Interviewer: The target is the Phage ABA sandwich domain-containing protein from Paenibacillus. Both chains are numbered straight through from their first residue.

Target sequence: MTLTREEIQGIKPGRELDALIAKEVFGWHYGPYHTELRKYSTHIVAAWEVFVKFDLPSVGMYVDEDDNEWFTCNIGTHRATGKTGPEAICKCALLAVLGL

Starting nanobody: QVQLVESGGGLVQAGGSLRLSCAASGNDLNPLEAGWYRQTPGSQRELVATITRPTRGYAGNTNYVDSVKGRFTISGDNAKNTVYLQMSSLKPEDTAVYYCNLFAFRSGSSTLRPYWGQGTQVTVSS

In silico complex, binder last:
Amino acid sequence: MTLTREEIQGIKPGRELDALIAKEVFGWHYGPYHTELRKYSTHIVAAWEVFVKFDLPSVGMYVDEDDNEWFTCNIGTHRATGKTGPEAICKCALLAVLGL
Amino acid sequence: QVQLVESGGGLVQAGGSLRLSCAASGNDLNPLEAGWYRQTPGSQRELVATITRPTRGYAGNTNYVDSVKGRFTISGDNAKNTVYLQMSSLKPEDTAVYYCNLFAFRSGSSTLRPYWGQGTQVTVSS
């Protein structure tokens, strides 16, 4: 598998990202429509299950000049932002697990 | 330092109603999302309902698991630091331990943290 940082940043929250998280973080091979595939990229409690797999992770929030809220996740040297906490967590987790 | 205290659980006949309350102790939290989750023995904790704080430019959102839509209502009272779950038309399948959940930033911190209550039993008899 040869995902790039740019490809990861472009994945929208949803079942495809959820399936990728299940595979890359947990080693579980679910199709995107599997009923037991957790909603990691859209639901904060599910995203937190991903988050706690890593050592000393953090999630923060900031408001930009246009009053848009952004979330930033940090895991080691890896950093990702998103419009929601779950998005930032999932993208950051992929970067961390894939060494990108 | 932060404690979530649930109340309002108990035994009720099918078709009845209960109102769960979850009070957050302390005033140094800036809540982002609160929710109710439930768990039966041998199963994973499942989402029941969530509510997000309204922000500038966005109304708050509620979300419900399909099995409770139209029967349960989540609401909040910021003045009391309290979240409620109004449960109506209760079914035996709703029997579970109900947990309150809060994701919040601490005052002076930009770091998001989760908090959980100890749970309150709801038992619906047929």
């Amino acid at each position: 598998m040869t995902l790039t940082r740019e490809e990861i940043q472009g994945i929208k929250p949803g079942r495809e990202l959820d399936a990728l998280i299940a595979k890359e973080v947990f080693g579980w091979h679910y199709g995107p429509y599997h009923t037991e595939l957790r909603k990691y990229s859209t639901h904060i409690v599910a995203a937190w299950e991903v988050f706690v797999k890593f050592d000393l992770p953090s999630v923060g929030m900031y408001v930009d000049e246009d009053d848009n809220e952004w979330f930033t996740c940090n895991i080691g040297t890896h950093r990702a932002t998103g419009k929601t906490g779950p998005e930032a967590i999932c993208k950051c987790a992929l970067l961390a697990v894939l060494g990108l | 330092q932060v404690q979530l205290v649930e109340s309002g659980g108990g035994l009720v006949q099918a078709g009845g109603s209960l109102r769960l309350s979850c009070a957050a102790s302390g005033n140094d939290l800036n809540p982002l999302e609160a929710g109710w989750y439930r768990q039966t023995p041998g199963s994973q904790r499942e989402l029941v309902a969530t509510i997000t704080r309204p922000t500038r430019g966005y109304a708050g959102n509620t979300n419900y698991v399909d099995s409770v839509k139209g029967r349960f209502t989540i609401s909040g009272d910021n003045a009391k630091n309290t979240v409620y779950l109004q449960m109506s038309s209760l079914k035996p399948e709703d029997t579970a331990v109900y947990y309150c959940n809060l994701f919040a930033f601490r005052s002076g911190s930009s770091t998001l943290r989760p908090y959980w209550g100890q749970g309150t039993q709801v038992t619906v008899s047929s």

Designer: Every structure and every outcome we discuss is computed by a structural model; they are plausible, but nobody has confirmed them by measurement.

Interviewer: The first candidate changes T to R at position 55 and R to H at position 113. Do they make the nanobody bind the target better?

Designer: T55 sits in CDR2, against the target's E69, while R113 in CDR3 has no lasting contact with the target. Yes, binding is predicted to go up. R55 stays against E69 and adds a salt bridge to it, whereas H113 still touches nothing steadily. Pairing a positive side chain with a negative one probably helps, though the two changes weren't separated. Both carry forward into the parent.

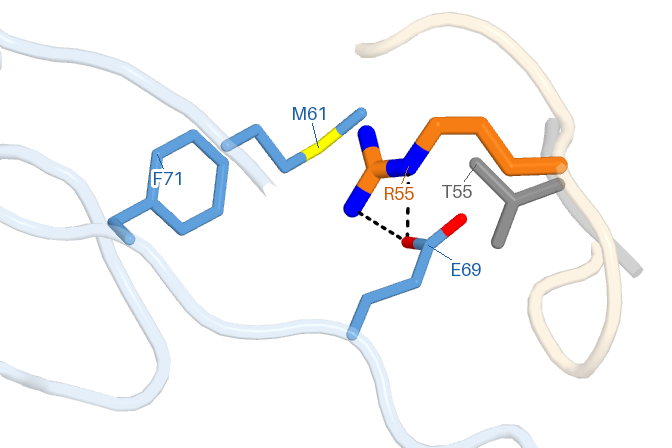
T to R at position 55 near the target's M61, E69 and F71, with the old side chain in gray, the new one in orange and the target's residues in blue. These views use one predicted model apiece and draw its polar contacts as dashes; the discussion ignores those that don't recur across predictions.

Interviewer: Next, E to R at position 33 and T to S at position 111. Should this pair be considered a gain-of-binding variant?

Designer: In the parent, E33 in CDR1 only grazes the target's I44, and T111 in CDR3 lightly meets S58 and V59. No, the pair is predicted to lose binding, and by a lot. The model finds no placement it trusts, so there are no new contacts to read. Reversing the charge at 33 may be part of the problem, but the pair can't be untangled. The parent stays.

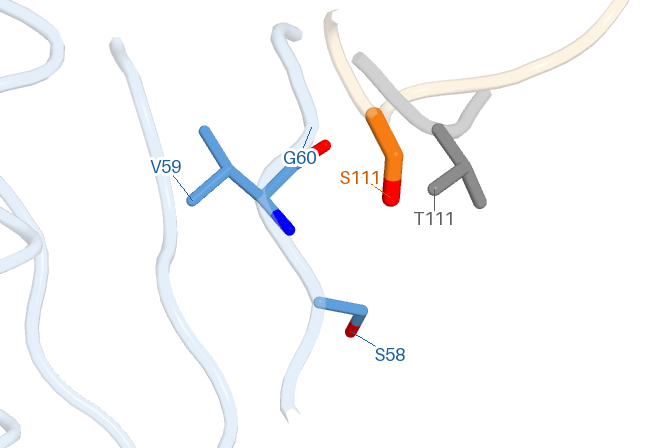
T to S at position 111, laid onto the parent's pose, near the target's S58, V59 and G60.

Interviewer: I'm curious whether F to A at position 105 leaves the target bound more firmly than the parent does.

Designer: F105 is a CDR3 residue lying against the target's G60 and M61. No, the hold is predicted to be far less firm. The modelled complex is no longer reliable enough to show what A105 touches. Alanine lacks the large aromatic ring, and losing that surface is the likely reason. The parent is unchanged.

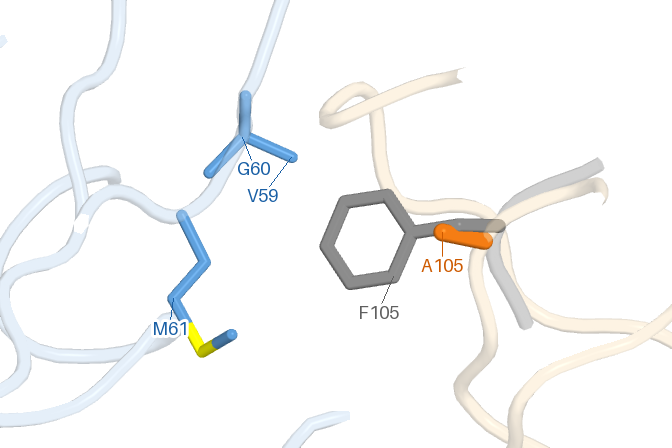
F to A at position 105 near the target's V59, G60 and M61.

Interviewer: Does N to R at position 101 compromise binding relative to the parent?

Designer: N101, also in CDR3, makes only slight contact with the target's V45. Yes, it is predicted to compromise binding severely, and again no dependable placement emerges. Arginine is much bulkier than asparagine, so there may not be room for it here. The change is dropped.

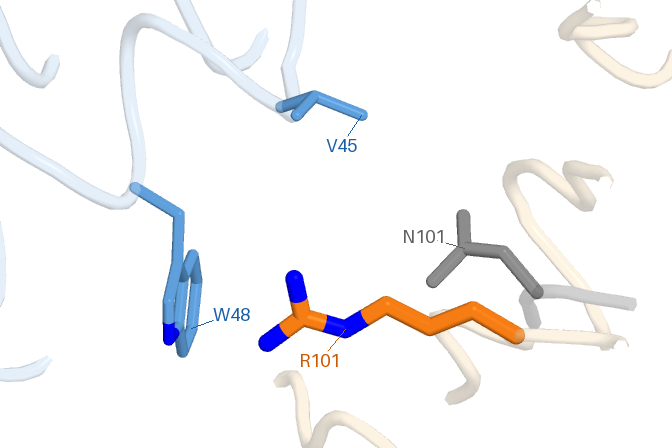
N to R at position 101 near the target's V45 and W48.

Interviewer: Now L to R at position 32 together with P to G at position 114. Does the nanobody bind better with both?

Designer: L32 in CDR1 rests on the target's F71, and P114 in CDR3 rests on its W48. No, binding is predicted to be much worse. The model can't place this candidate with confidence. Both changes take hydrophobic surface away from aromatic target residues, which may explain the drop, but the result doesn't say which matters more. The parent stands.

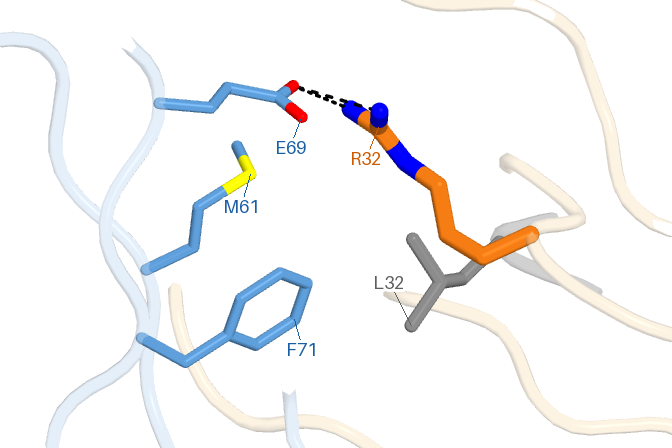
L to R at position 32 near the target's M61, E69 and F71.

Interviewer: What about R to P at position 55 with F to V at position 103? Is that a gain-of-binding variant?

Designer: R55 is the arginine carried forward earlier, paired with the target's E69. F103 in CDR3 lies across the target's I44, V45 and W48. No, a large loss of binding is predicted, with no trustworthy pose to inspect. Proline can't supply the positive charge and valine is smaller than phenylalanine, so either change could be costly. Neither is kept.

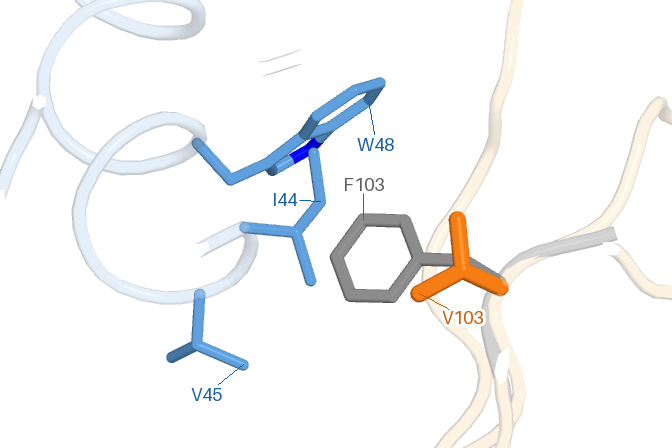
F to V at position 103, laid onto the parent's pose, near the target's I44, V45 and W48.

Interviewer: Y is much closer to F than A is. Does F to Y at position 105 leave the target bound more firmly than the parent?

Designer: The parent's F105 touches the target's G60 and M61. No, far less firmly, according to the prediction. Y105 keeps M61 but not G60. Elsewhere, L32 reaches M61, and S110 forms a backbone-to-backbone hydrogen bond with it. Those gains don't account for so large a drop. The added polar hydroxyl may suit this spot poorly, but that is only an inference. The parent stays.

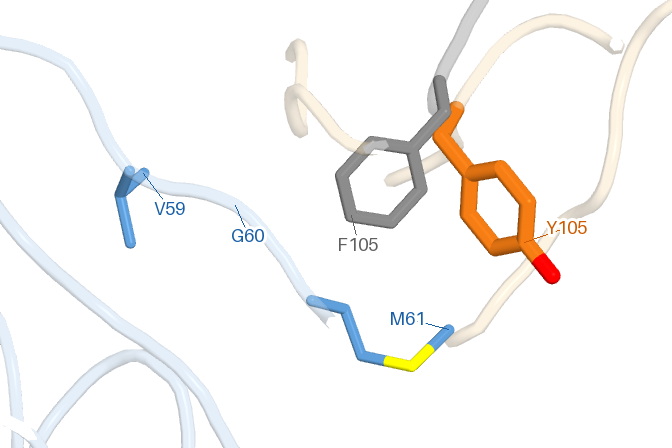
F to Y at position 105 near the target's V59, G60 and M61.

Interviewer: Does F to M at position 103 compromise binding relative to the parent?

Designer: F103 covers the target's I44, V45 and W48. Yes, by a wide margin in the prediction. M103 still meets I44 and W48 but no longer V45. Methionine is hydrophobic and fairly large, so what is missing may be the flat aromatic ring. The parent keeps F103.

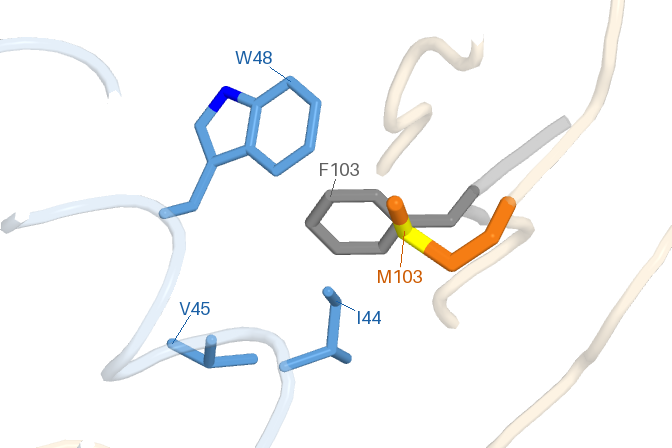
F to M at position 103 near the target's I44, V45 and W48.

Interviewer: Then R to V at position 55 and L to I at position 112. Does binding improve?

Designer: R55 lies against the target's E69 and forms a salt bridge with it. L112 in CDR3 rests on V59 and shares a backbone-to-backbone hydrogen bond with it. No, binding is predicted to be far worse. V55 still touches E69 but has no charge to pair with it. I112 keeps the backbone bond, while its side chain turns to G60 and F71. L32 also loses F71, despite new hydrogen bonds from N63 to H43 and between the backbones of S110 and M61. The lost charge pair is a reasonable suspect, but the changes came together. Neither is adopted.

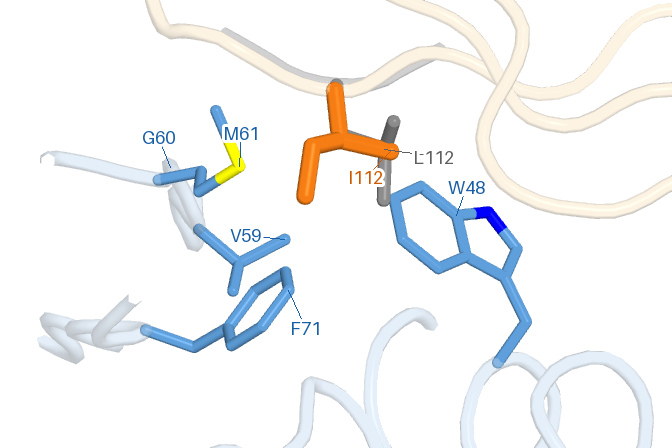
L to I at position 112 near the target's W48, V59, G60, M61 and F71.

Interviewer: Should L to M at position 32, with S to G at position 110, be considered a gain-of-binding variant?

Designer: L32 rests on the target's F71, and S110 in CDR3 lightly touches V59, G60 and M61. Yes, it is predicted to gain binding. M32 reaches M61 as well as F71, and G110 still brushes V59 and G60. E33 now rests on I44. Among the arginines, R53 gains a salt bridge with E69, R55 swaps its own for a hydrogen bond to E69's backbone, and R56 gives up one with D67. Methionine's longer, flexible side chain may help, but the credit can't be divided. Both changes join the parent.

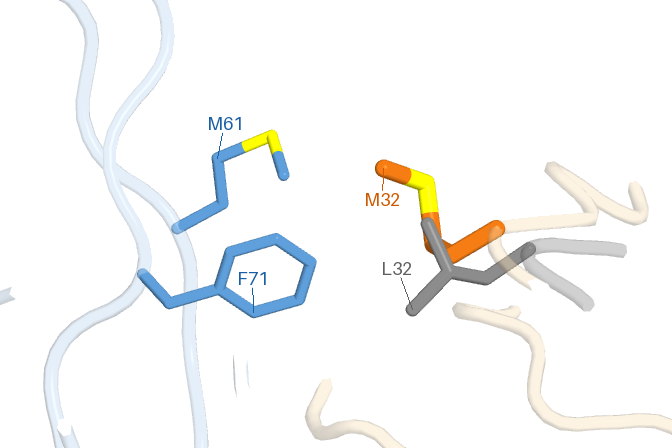
L to M at position 32 near the target's M61 and F71.

Interviewer: L to I at position 112 comes back, this time alone. Does it hold the target more firmly than the parent?

Designer: L112 has the same two links to the target's V59, one through its side chain and one through its backbone. No, much less firmly, by prediction. I112 keeps the backbone hydrogen bond, but its side chain leaves V59 for F71. R55 regains its salt bridge with E69, while R53 loses one. Isoleucine is as hydrophobic as leucine but branches closer to the backbone, so shape is the likelier issue. L112 stays.

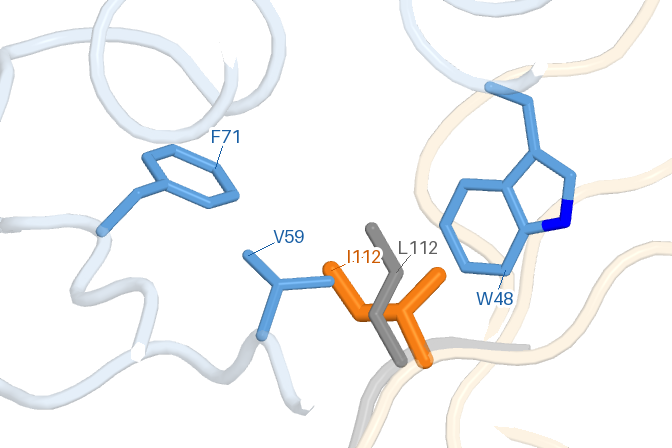
L to I at position 112 near the target's W48, V59 and F71.

Interviewer: Does G to S at position 57, combined with L to T at position 112, compromise binding?

Designer: G57 in CDR2 only skims the target's N68 and K83, and L112 is anchored at V59. Yes, heavily, in the prediction. The nanobody is modelled in a different pose, where S57 has no steady contact. T112 instead hydrogen-bonds to R5 and Q9 through its backbone, and to R5 and the backbone of R79 through its side chain. Threonine is smaller and more polar than leucine, which may weaken the original anchor. The parent is kept.

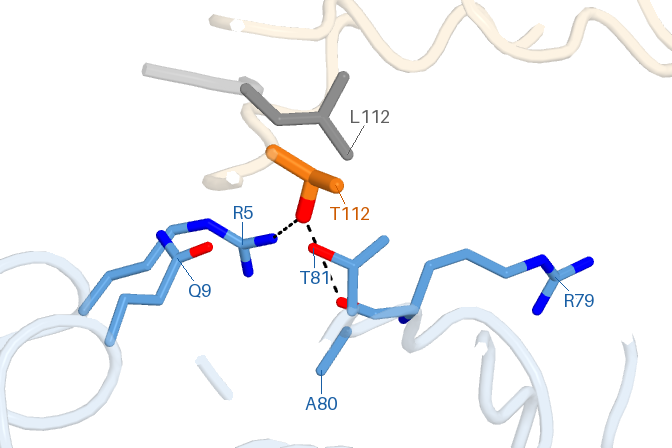
L to T at position 112, with the old binder laid onto the new pose, near the target's R5, Q9, R79, A80 and T81.

Interviewer: Does G to V at position 110 make the nanobody bind better?

Designer: G110, from the parent's last update, has light contact with the target's V59 and G60. No, binding is predicted to be worse, a plain loss rather than a drastic one. V110 touches the same two residues just as lightly, so the contacts don't explain it. Valine's extra bulk may be unwelcome. G110 remains.

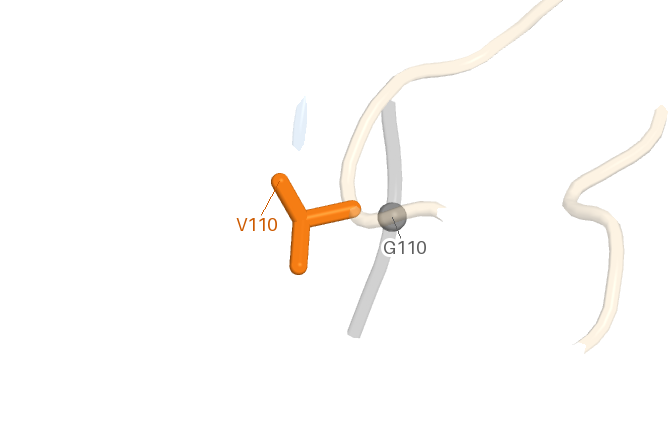
G to V at position 110, with no target residue close enough to be drawn.

Interviewer: E to N at position 33 and P to S at position 114: a gain-of-binding variant?

Designer: E33 now rests on the target's I44, and P114 on W48. No, a large loss is predicted, and the model offers no placement worth interpreting. Serine gives W48 less hydrophobic surface than proline does, and asparagine drops the negative charge at 33. Which matters more is unresolved. The parent stands.

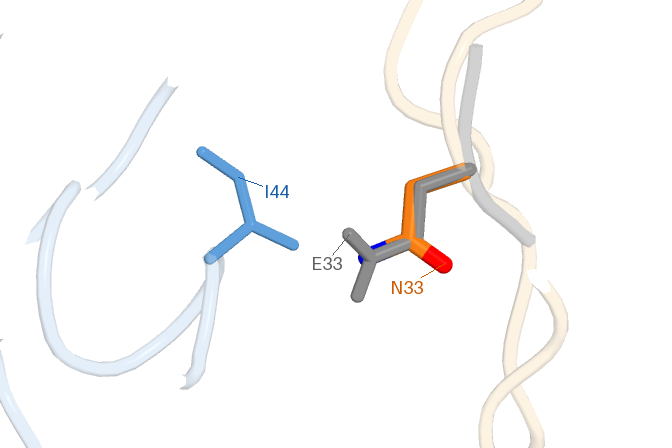
E to N at position 33, laid onto the parent's pose, near the target's I44.

Interviewer: I'd like your view on N to D at position 30. Is the target held more firmly than by the parent?

Designer: N30 is in CDR1 and has no steady contact with the target. Yes, more firmly, the prediction says. D30 doesn't touch the target either, but its surroundings shift. M32 moves from M61 to I44, R55 regains its salt bridge with E69, and R56 regains one with D67. In exchange, E33 leaves I44 and L47 leaves H43. The restored charge pairs may help, though the contacts don't show how D30 brings them about. It joins the parent.

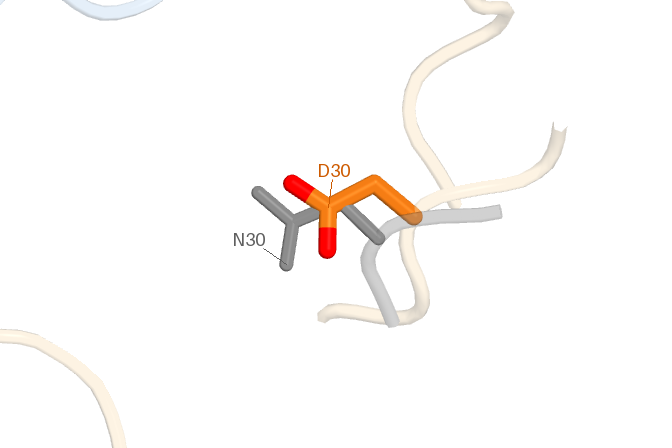
N to D at position 30, with no target residue close enough to be drawn.

Interviewer: Does N to L at position 101 compromise binding relative to this new parent?

Designer: N101 still has only a slight contact with the target's V45. Yes, severely, by prediction. L101 touches V45 just as lightly, but M32 loses I44 and N63 loses its hydrogen bond to H43. Leucine, like the arginine tried here, is bulkier than asparagine, so limited space is a possible reason. N101 stays.

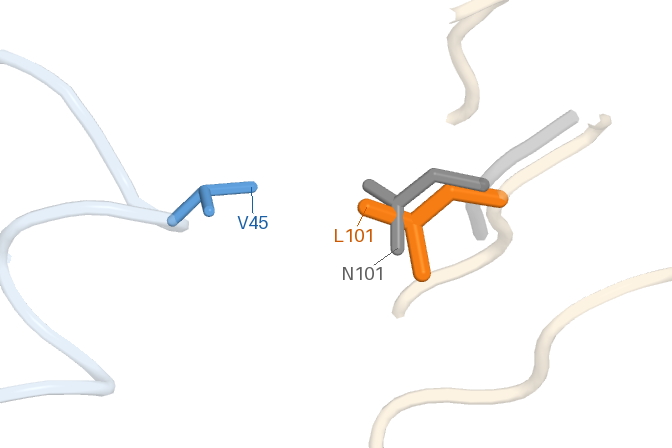
N to L at position 101 near the target's V45.

Interviewer: Now both CDR3 phenylalanines change: F to N at position 103 and F to L at position 105. Is binding better?

Designer: F103 covers the target's I44, V45 and W48, and F105 covers G60, M61 and F71. No, it is predicted to be far worse. The nanobody settles in a different pose, with N103 against R79 and L105 against Y62 and D64. Losing both aromatic rings probably undoes the original fit, but the pair doesn't show either one's share. The parent is unchanged.

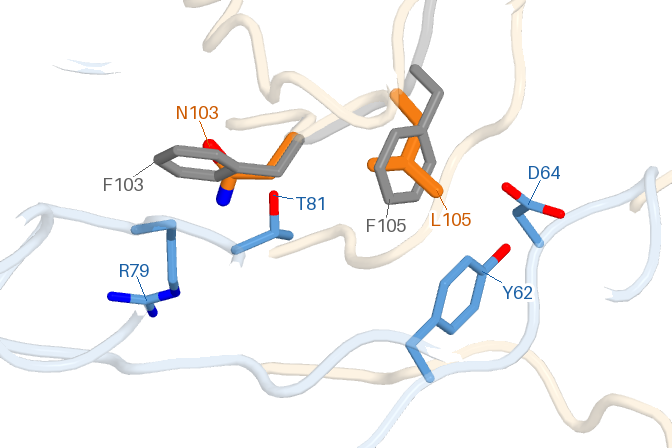
F to N at position 103 and F to L at position 105, with the old binder laid onto the new pose, near the target's Y62, D64, R79 and T81.

Interviewer: Should R to Y at position 56 with F to I at position 105 count as a gain-of-binding variant?

Designer: R56 in CDR2 forms a salt bridge with the target's D67, and F105 lies on G60, M61 and F71. No, a large loss is predicted. Y56 rests against D67 without a charge to pair with it, and I105 keeps only M61. Both losses could contribute, and they can't be told apart here. Neither change is kept.

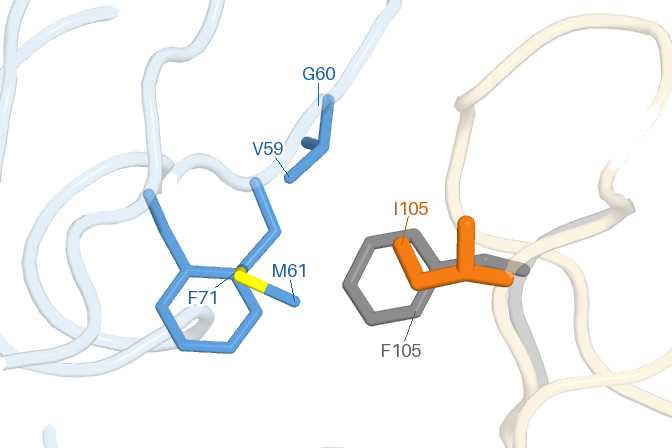
F to I at position 105 near the target's V59, G60, M61 and F71.

Interviewer: And M to F at position 32? Does it leave the target bound more firmly than the parent?

Designer: M32 rests on the target's I44 and F71. No, far less firmly, in the prediction. F32 keeps F71 but loses I44, and N63 loses its hydrogen bond to H43. Y58 does gain contact with E69 and a hydrogen bond to its backbone, which evidently doesn't compensate. Phenylalanine's rigid ring may fit less well than methionine's flexible chain. M32 stays.

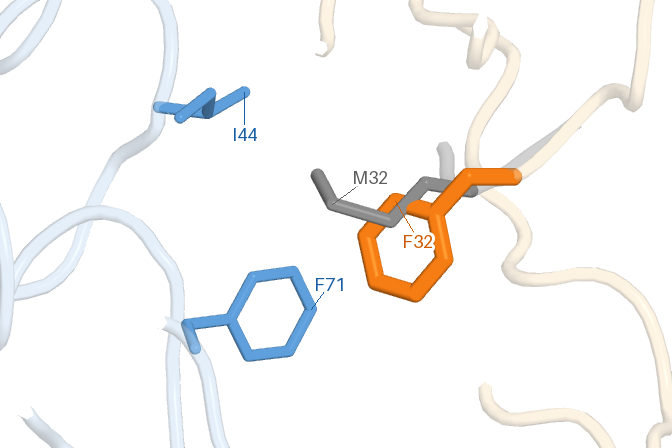
M to F at position 32 near the target's I44 and F71.

Interviewer: Which design is the best overall?

Designer: The parent as it now stands, with D30, M32, R55, G110 and H113. It is predicted to bind far better than the starting nanobody, and its modelled interface is a confident one.

Best design: QVQLVESGGGLVQAGGSLRLSCAASGNDLDPMEAGWYRQTPGSQRELVATITRPRRGYAGNTNYVDSVKGRFTISGDNAKNTVYLQMSSLKPEDTAVYYCNLFAFRSGSGTLHPYWGQGTQVTVSS

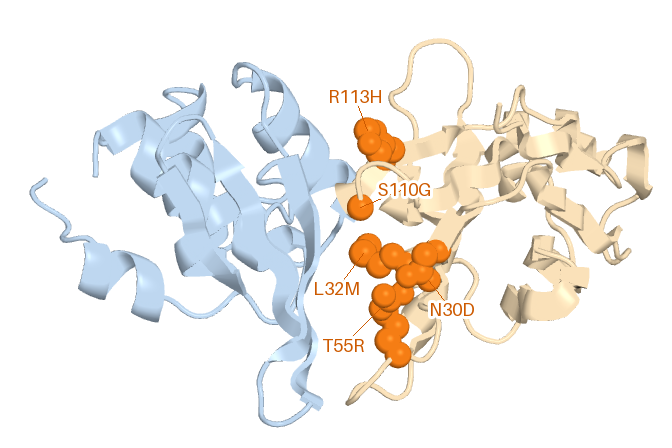
The whole final complex, with the target in pale blue, the binder in pale orange and the side chains that differ from the start as orange spheres.

Interviewer: So what does this target want from a binder?

Designer: The predictions favor aromatic, hydrophobic CDR3 residues. F103 covers the target's I44, V45 and W48, and F105 covers G60, M61 and F71. Keep both as phenylalanine: methionine at 103 and alanine or tyrosine at 105 each fail alone, and the other replacements fail in pairs. L112 belongs at V59, where even isoleucine is predicted to cost a lot. P114 appears to suit W48, though glycine and serine were tried there only alongside other changes.

At the target's acidic edge, the predictions favor positive side chains: R55 facing E69 and R56 facing D67. The evidence is suggestive, since every change at those positions had a partner. At position 32, a flexible hydrophobic residue looks best. Methionine arrived in a winning pair, phenylalanine fails alone, and arginine fails in a pair.

Light contact doesn't mean freedom to change. N101 tolerates neither arginine nor leucine, and valine at 110 is predicted to hurt. Position 33 is less certain, because both replacements for its glutamate came with another change. D30 is a reminder that a residue can help without touching the target. Above all, avoid shrinking or adding polarity to the CDR3 hydrophobic contacts, and avoid giving up the positive charges facing E69 and D67.